# Nanobody design against a Xanthomonas phaseoli helix-turn-helix protein

Target, a helix-turn-helix domain-containing protein from Xanthomonas phaseoli: MPSRPARARPPSKARLVFAANVKNARREQDLLQKDLHERTGLSLAYLSDVERGKANISIDNADLIARALGRPLHQLLNPCQQQLQTDPP

Starting nanobody, numbered sequentially along the chain: DVQLVESGGGLVQPGGSLRLSCAASESLASINSIAWYRQGPGEQRELVAVITINGYINYADSVKGRFTISRDNAKNMVYLLMSNLRPEDTAVYYCNRGSGSPWGQGTQVTVSS

Folding the sequences together gives this model.
Amino acid sequence: MPSRPARARPPSKARLVFAANVKNARREQDLLQKDLHERTGLSLAYLSDVERGKANISIDNADLIARALGRPLHQLLNPCQQQLQTDPP
Amino acid sequence: DVQLVESGGGLVQPGGSLRLSCAASESLASINSIAWYRQGPGEQRELVAVITINGYINYADSVKGRFTISRDNAKNMVYLLMSNLRPEDTAVYYCNRGSGSPWGQGTQVTVSS
């Protein structure tokens, strides 16, 4: 067993894909992060962290966000380029 | 600012059906996302269903299979068809586009025997 707690691990590819797909789907719908807050009950700070790939999101919270965006959760985890087009930052 | 007005609520028996309407004051085709919400007595407002301009649709687990959201851009209307209603569906129902739009007055649905 490790002799000290594991330090924060880098975001997985899946977390980064989800973060990008959430941001893109939100912007495509002309929604503010505040609108996701109203649709999900998740805090603005948490939603900001999700979109920046900083939240180790639970499956249940990811599903709430998917419902708020009208998308099936699996679509937001798909890295396929044709699924969502990213705007530059 | 786009105004959305809810209507179609009423008193219905368990197992009954209602269709709620959300009328847009300007072209619905300019609104990329509309959601229905509900707020029961003493409860927080909760998401019920989402429909996007691209045809994506999703529902809260508690209503999936019983409620159907749709939009008719020609009539500038979004609908929520509610079937097999239960007492726990009793709430004021709201539609809202987000982007800072004000909430309407909502429409009351009461499911009681």

All structures and binding changes here come from computer prediction, not from laboratory measurement.

## CDR1 and CDR2 near the target's Gln29

The S33E variant is predicted to bind the target far less tightly than its parent, the starting design. In the parent, Ser33 of CDR1 hydrogen-bonds to the target's Gln29 and Arg39 and rests against Gln29. With glutamate, the model finds no reliable binding arrangement. A salt bridge to Arg39 might seem possible, but the longer side chain probably does not fit where serine sits.

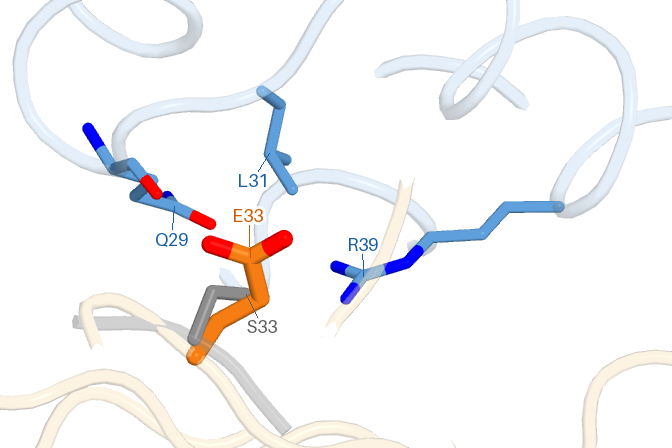
S33E laid onto the parent's pose beside the target's Gln29, Leu31 and Arg39, with the old side chain in gray, the new one in orange and target residues in blue. The close-ups each come from a single predicted structure, whose polar contacts are dashed; some don't hold up in repeat predictions, and the text doesn't count them.

Variant T52V behaves in the model as roughly the parent's equal, and is not kept. Threonine and valine have similar shapes, and both lie against the target's Gln29, so the hydroxyl at this CDR2 position appears dispensable. Nearby, the binder's Tyr56 gains contact with the target's Pro72 and a hydrogen bond to its Gln75, while the binder's Ile57 loses a backbone hydrogen bond to the target's Gly70.

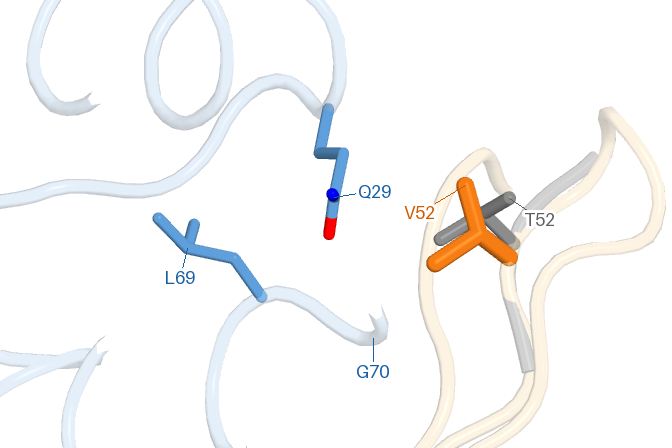
T52V with the target's Gln29, Leu69 and Gly70.

## CDR2 at the target's Gly70 loop

Following Y56R, the target is expected to be bound much more weakly than by the parent, which keeps its place. Tyr56 of CDR2 lies across the target's Gly70, Arg71 and Gln75, whereas the arginine variant cannot be placed with confidence. Exchanging a flat ring for a flexible, positive side chain likely costs packing and may bring repulsion from Arg71.

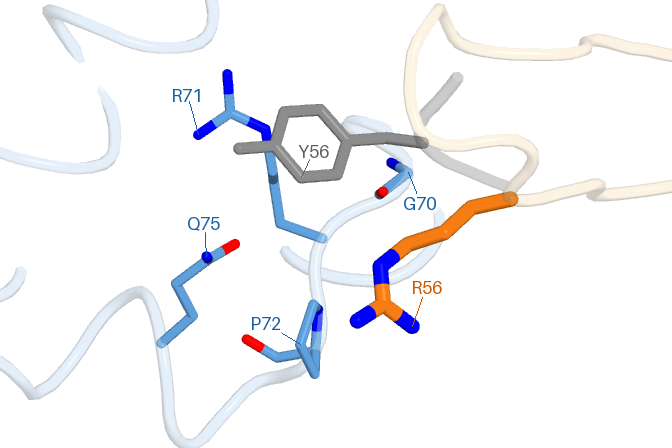
Y56R with the target's Gly70, Arg71, Pro72 and Gln75.

## Binder positions around the target's Arg39

Relative to the parent, R97Y makes the nanobody a better predicted binder, and the variant becomes the new parent. Arginine and tyrosine at this CDR3 position both only graze the target's Leu31 and Arg39. The gains come elsewhere: the backbone of the binder's Ser33 hydrogen-bonds to Arg39, and the target's Glu38 picks up packing from framework Tyr37 and a salt bridge from framework Arg45. Removing a positive charge near Arg39 may let this face of the nanobody settle closer.

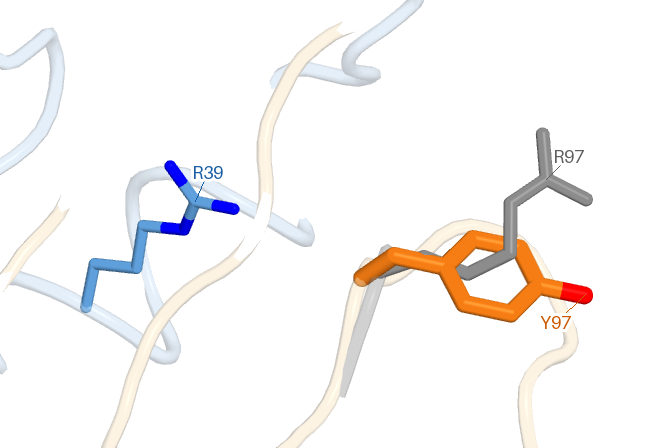
R97Y with the target's Arg39.

The complex between the target and the S33A variant is predicted to be far weaker than the parent's, and the substitution is dropped. The binder's Ser33 now touches the target's Leu31 as well as Gln29, and still hydrogen-bonds to Gln29 and Arg39. Alanine, which leaves no dependable model of the complex, is simply serine without its hydroxyl. Crowding is therefore an unlikely cause, and the hydroxyl's hydrogen bonds appear to matter.

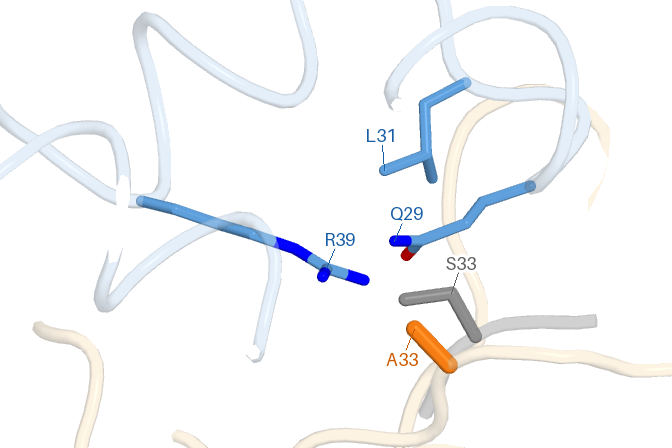
S33A with the target's Gln29, Leu31 and Arg39.

## CDR2 along the target's Arg67 to Gln75

After N58W, the computed affinity for the target is much lower, so the parent stands. Asn58 of CDR2 fits against the target's Arg67 and Gly70 and hydrogen-bonds to the backbone of Arg71. With tryptophan, the binder's position becomes uncertain. The large ring probably cannot approach the target's main chain as the compact amide does.

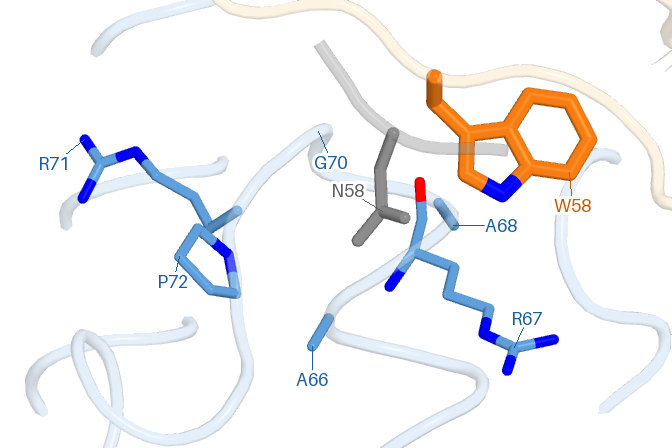
N58W with the target's Ala66, Arg67, Ala68, Gly70, Arg71 and Pro72.

The I57Y variant is predicted to bind more tightly than the parent, and is carried forward together with R97Y. Both isoleucine and tyrosine at this CDR2 position make a backbone-to-backbone hydrogen bond with the target's Gly70, which leaves the side chain some freedom to vary. No new contact accounts for the improvement.

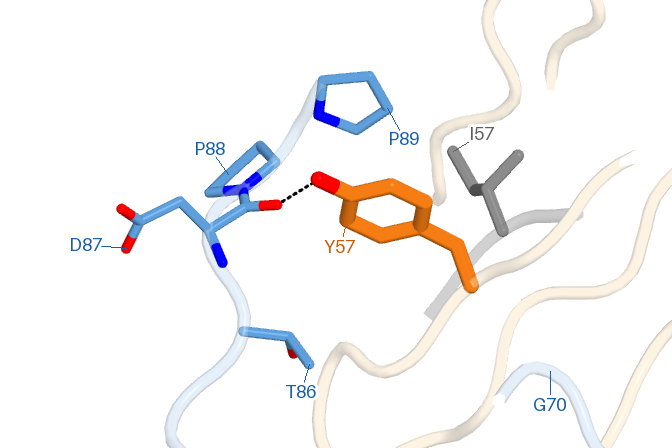
I57Y with the target's Gly70, Thr86, Asp87, Pro88 and Pro89.

Variant Y56V behaves as a weaker binder in the prediction and is set aside. The parent's Tyr56 packs against the target's Arg71 and Gln75, while the shorter valine reaches only Arg71. The loss is smaller than with arginine. Together, the two variants suggest that an uncharged side chain preserves part of this contact, and that tyrosine's broad ring covers more of the surface.

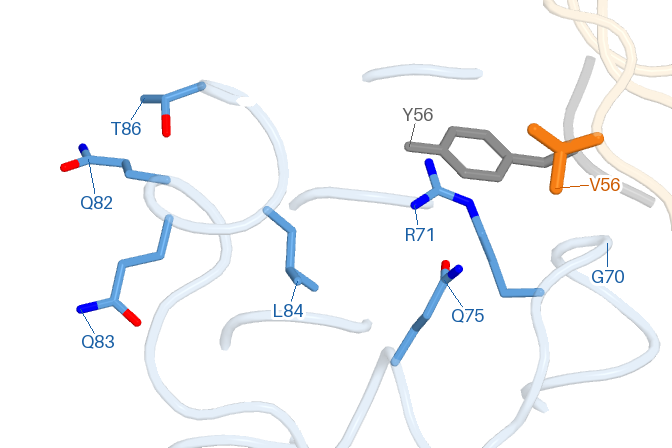
Y56V with the target's Gly70, Arg71, Gln75, Gln82, Gln83, Leu84 and Thr86.

## CDR1 between the target's Gln29 and Arg39

Following S33T, binding is expected to be far worse than with the parent, and serine stays. Threonine retains a hydroxyl that could in principle reproduce the hydrogen bonds from the binder's Ser33 to the target's Gln29 and Arg39, yet no trustworthy complex emerges. Its extra methyl group may crowd the site or turn the hydroxyl away from those partners.

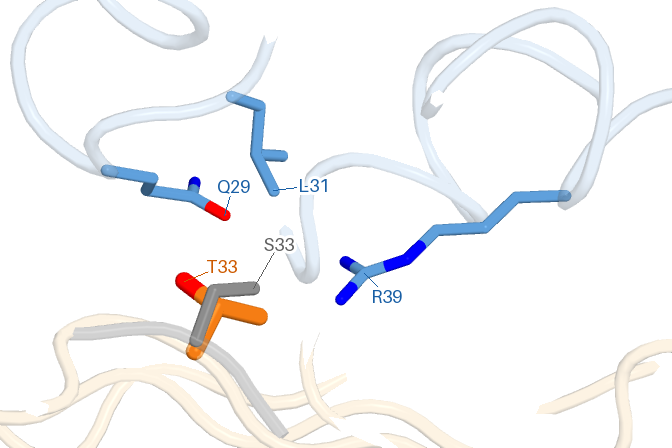
S33T laid onto the parent's pose, with the target's Gln29, Leu31 and Arg39.

Relative to the parent, S33N makes the nanobody a much poorer predicted binder, and it is not retained. Asparagine can donate and accept hydrogen bonds, but here too the model cannot settle on a binding mode that replaces serine's links to the target's Gln29 and Arg39. Taken with glutamate, alanine and threonine, this suggests that binder position 33 needs both a hydroxyl and very little bulk.

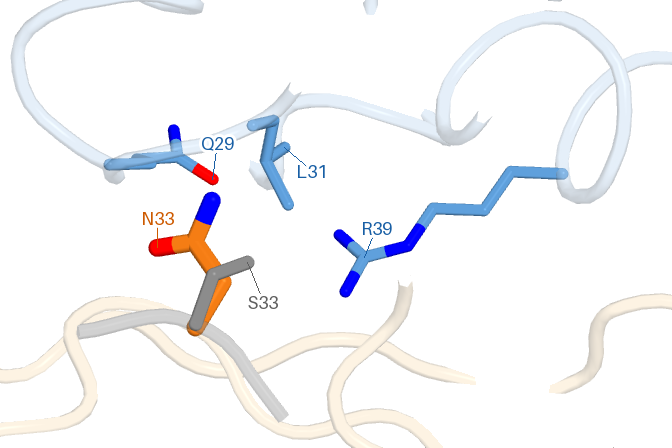
S33N laid onto the parent's pose, with the target's Gln29, Leu31 and Arg39.

## CDR2 over the target's Ala68

The complex with the V50N variant is computed to hold together far less well than the parent's, so valine remains. Val50 of CDR2 sits on the target's Ala68 and Gly70, and asparagine leaves the docking unresolved. Those two target residues have no polar side chains, so an amide pressed against them would probably give up water without finding good hydrogen-bond partners.

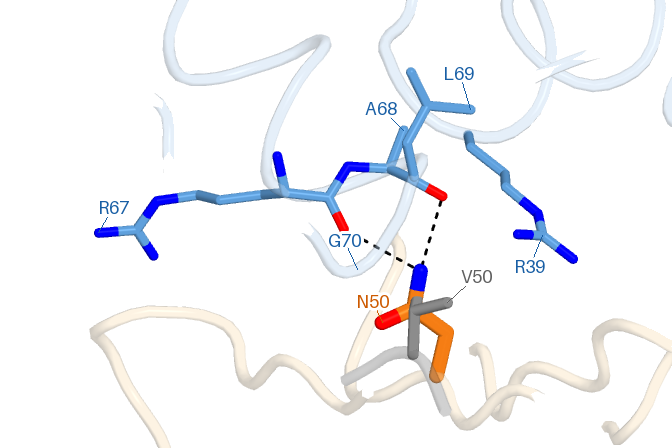
V50N with the target's Arg39, Arg67, Ala68, Leu69 and Gly70.

## CDR3 and CDR1 at the target's Asp35 and Asp30

After S99D, predicted affinity is far lower, and the parent is unchanged. Ser99 of CDR3 hydrogen-bonds to the target's Asp35 through both its backbone and its side chain. The aspartate variant has no credible bound structure. It replaces a hydrogen-bond donor with a negative charge facing another negative charge, which likely drives the loop away.

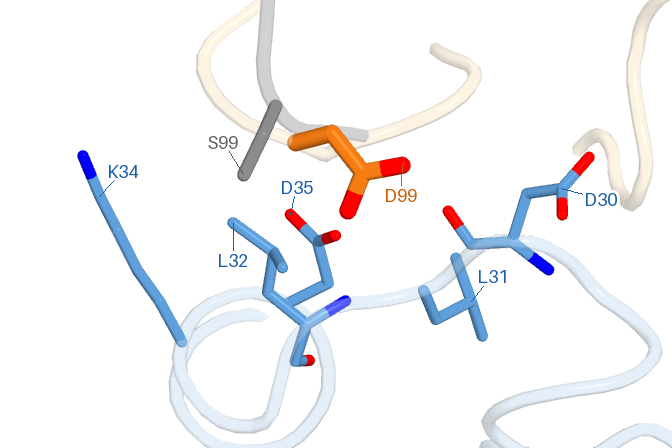
S99D laid onto the parent's pose, with the target's Asp30, Leu31, Leu32, Lys34 and Asp35.

The N32K variant is predicted to bind more tightly than the parent and takes over, adding to R97Y/I57Y. Asn32 of CDR1 rests on the target's Gln29 and hydrogen-bonds to Asp30. Lysine gives up that hydrogen bond and lies along both residues. No salt bridge is modelled, but a positive charge plausibly suits a stretch of target that carries both Glu28 and Asp30.

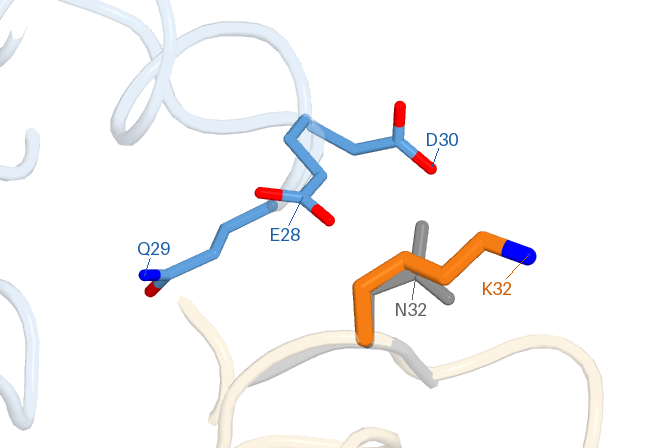
N32K with the target's Glu28, Gln29 and Asp30.

## The edge of CDR2

Variant Y59L behaves much like the parent in the prediction and is not adopted. Tyrosine and leucine at this CDR2 position each make only glancing contact with the target's Arg67. The side chain seems too peripheral for the exchange to matter.

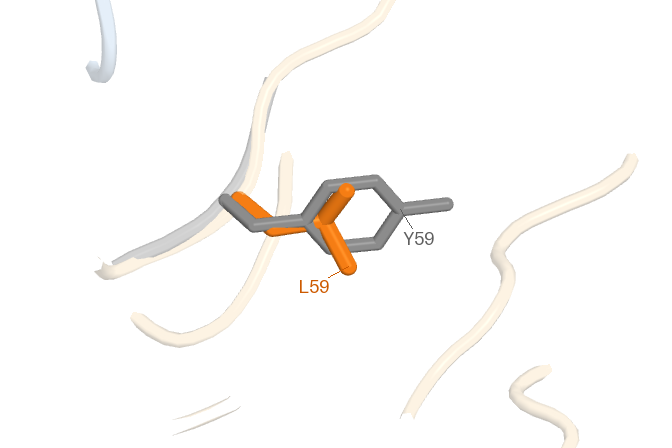
Y59L, with no target residue close enough to be drawn.

## CDR1 beside the target's Arg39 and Asp30

Following A35Y, the target is expected to be bound far less well, and the parent is retained. Ala35 of CDR1 only brushes the target's Arg39, yet tyrosine in its place yields no convincing complex. A lightly touching residue does not necessarily have spare room around it, and the ring may intrude on the space that Arg39 occupies.

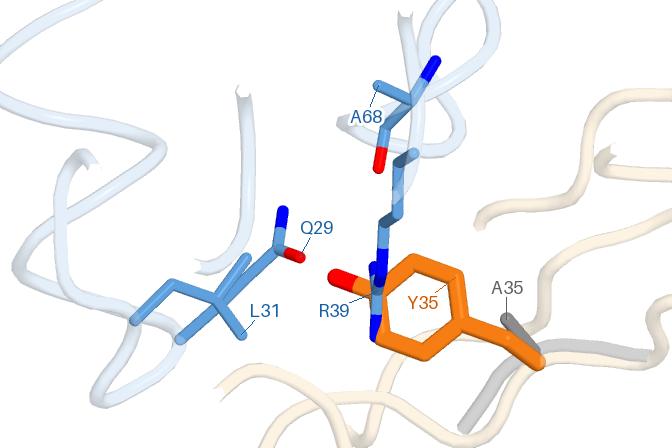
A35Y laid onto the parent's pose, with the target's Gln29, Leu31, Arg39 and Ala68.

Relative to the parent, K32Y makes the nanobody a far poorer predicted binder, so lysine is kept. The binder's Lys32 lies along the target's Gln29 and Asp30, whereas tyrosine contacts Glu28 and Gln29. Both asparagine and lysine engage Asp30 and fare better than tyrosine, which suggests that this contact matters. The rigid ring may also fit poorly here.

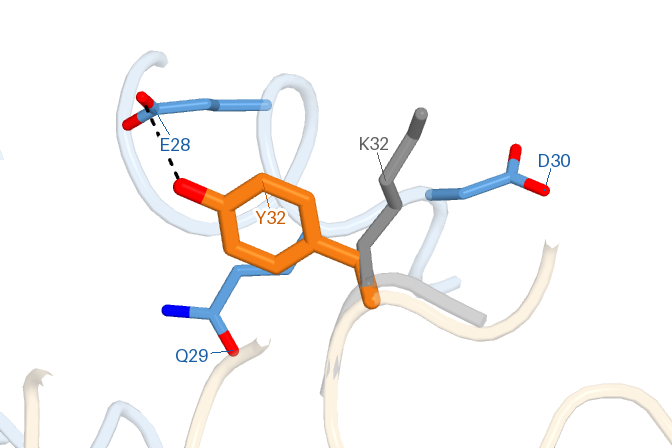
K32Y with the target's Glu28, Gln29 and Asp30.

## The whole interface

The best design overall is N32K/I57Y/R97Y. It is predicted to bind far better than the starting nanobody, and its interface is modelled with confidence.

Its sequence: DVQLVESGGGLVQPGGSLRLSCAASESLASIKSIAWYRQGPGEQRELVAVITINGYYNYADSVKGRFTISRDNAKNMVYLLMSNLRPEDTAVYYCNYGSGSPWGQGTQVTVSS

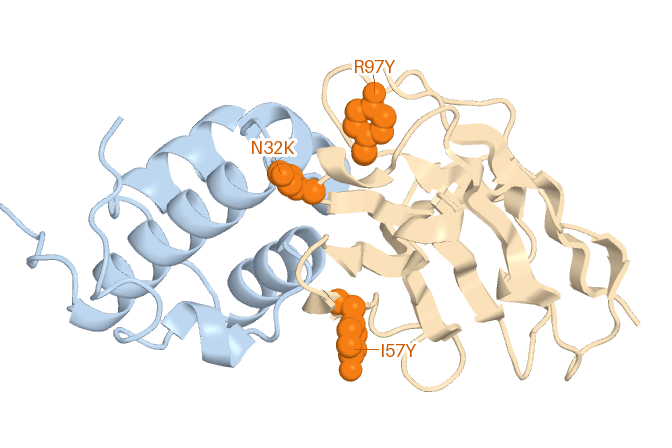
The whole final complex, with the target in pale blue, the binder in pale orange and the side chains that differ from the start as orange spheres.

## What the target wants from a binder

Around the target's Gln29 and Arg39, the predictions favor small binder side chains: serine at 33, whose hydroxyl links the two, and alanine rather than tyrosine at 35. At binder position 97 they favor tyrosine over arginine, a change that brings framework Tyr37 and Arg45 onto the target's Glu38. Among the target's other acidic residues, Asp30 is best matched by lysine at binder position 32, and Asp35 by a neutral hydrogen-bond donor, serine, at 99.

Along the target's Arg67 to Gln75, the predictions favor a nonpolar valine at binder position 50, a tyrosine ring at 56 and a compact asparagine at 58 that bonds to the target's main chain. Binder position 57 contributes a backbone hydrogen bond, and tyrosine is preferred to isoleucine there for reasons the contacts do not reveal. Positions 52 and 59 tolerate valine and leucine, respectively, without predicted gain.

The predictions argue against replacing the binder's Ser33, even conservatively, against bulky rings at 32, 35 or 58, and against shortening the side chain at 56. They also disfavor a polar amide over the target's Ala68, and like charges next to its Asp35, Arg39 or Arg71.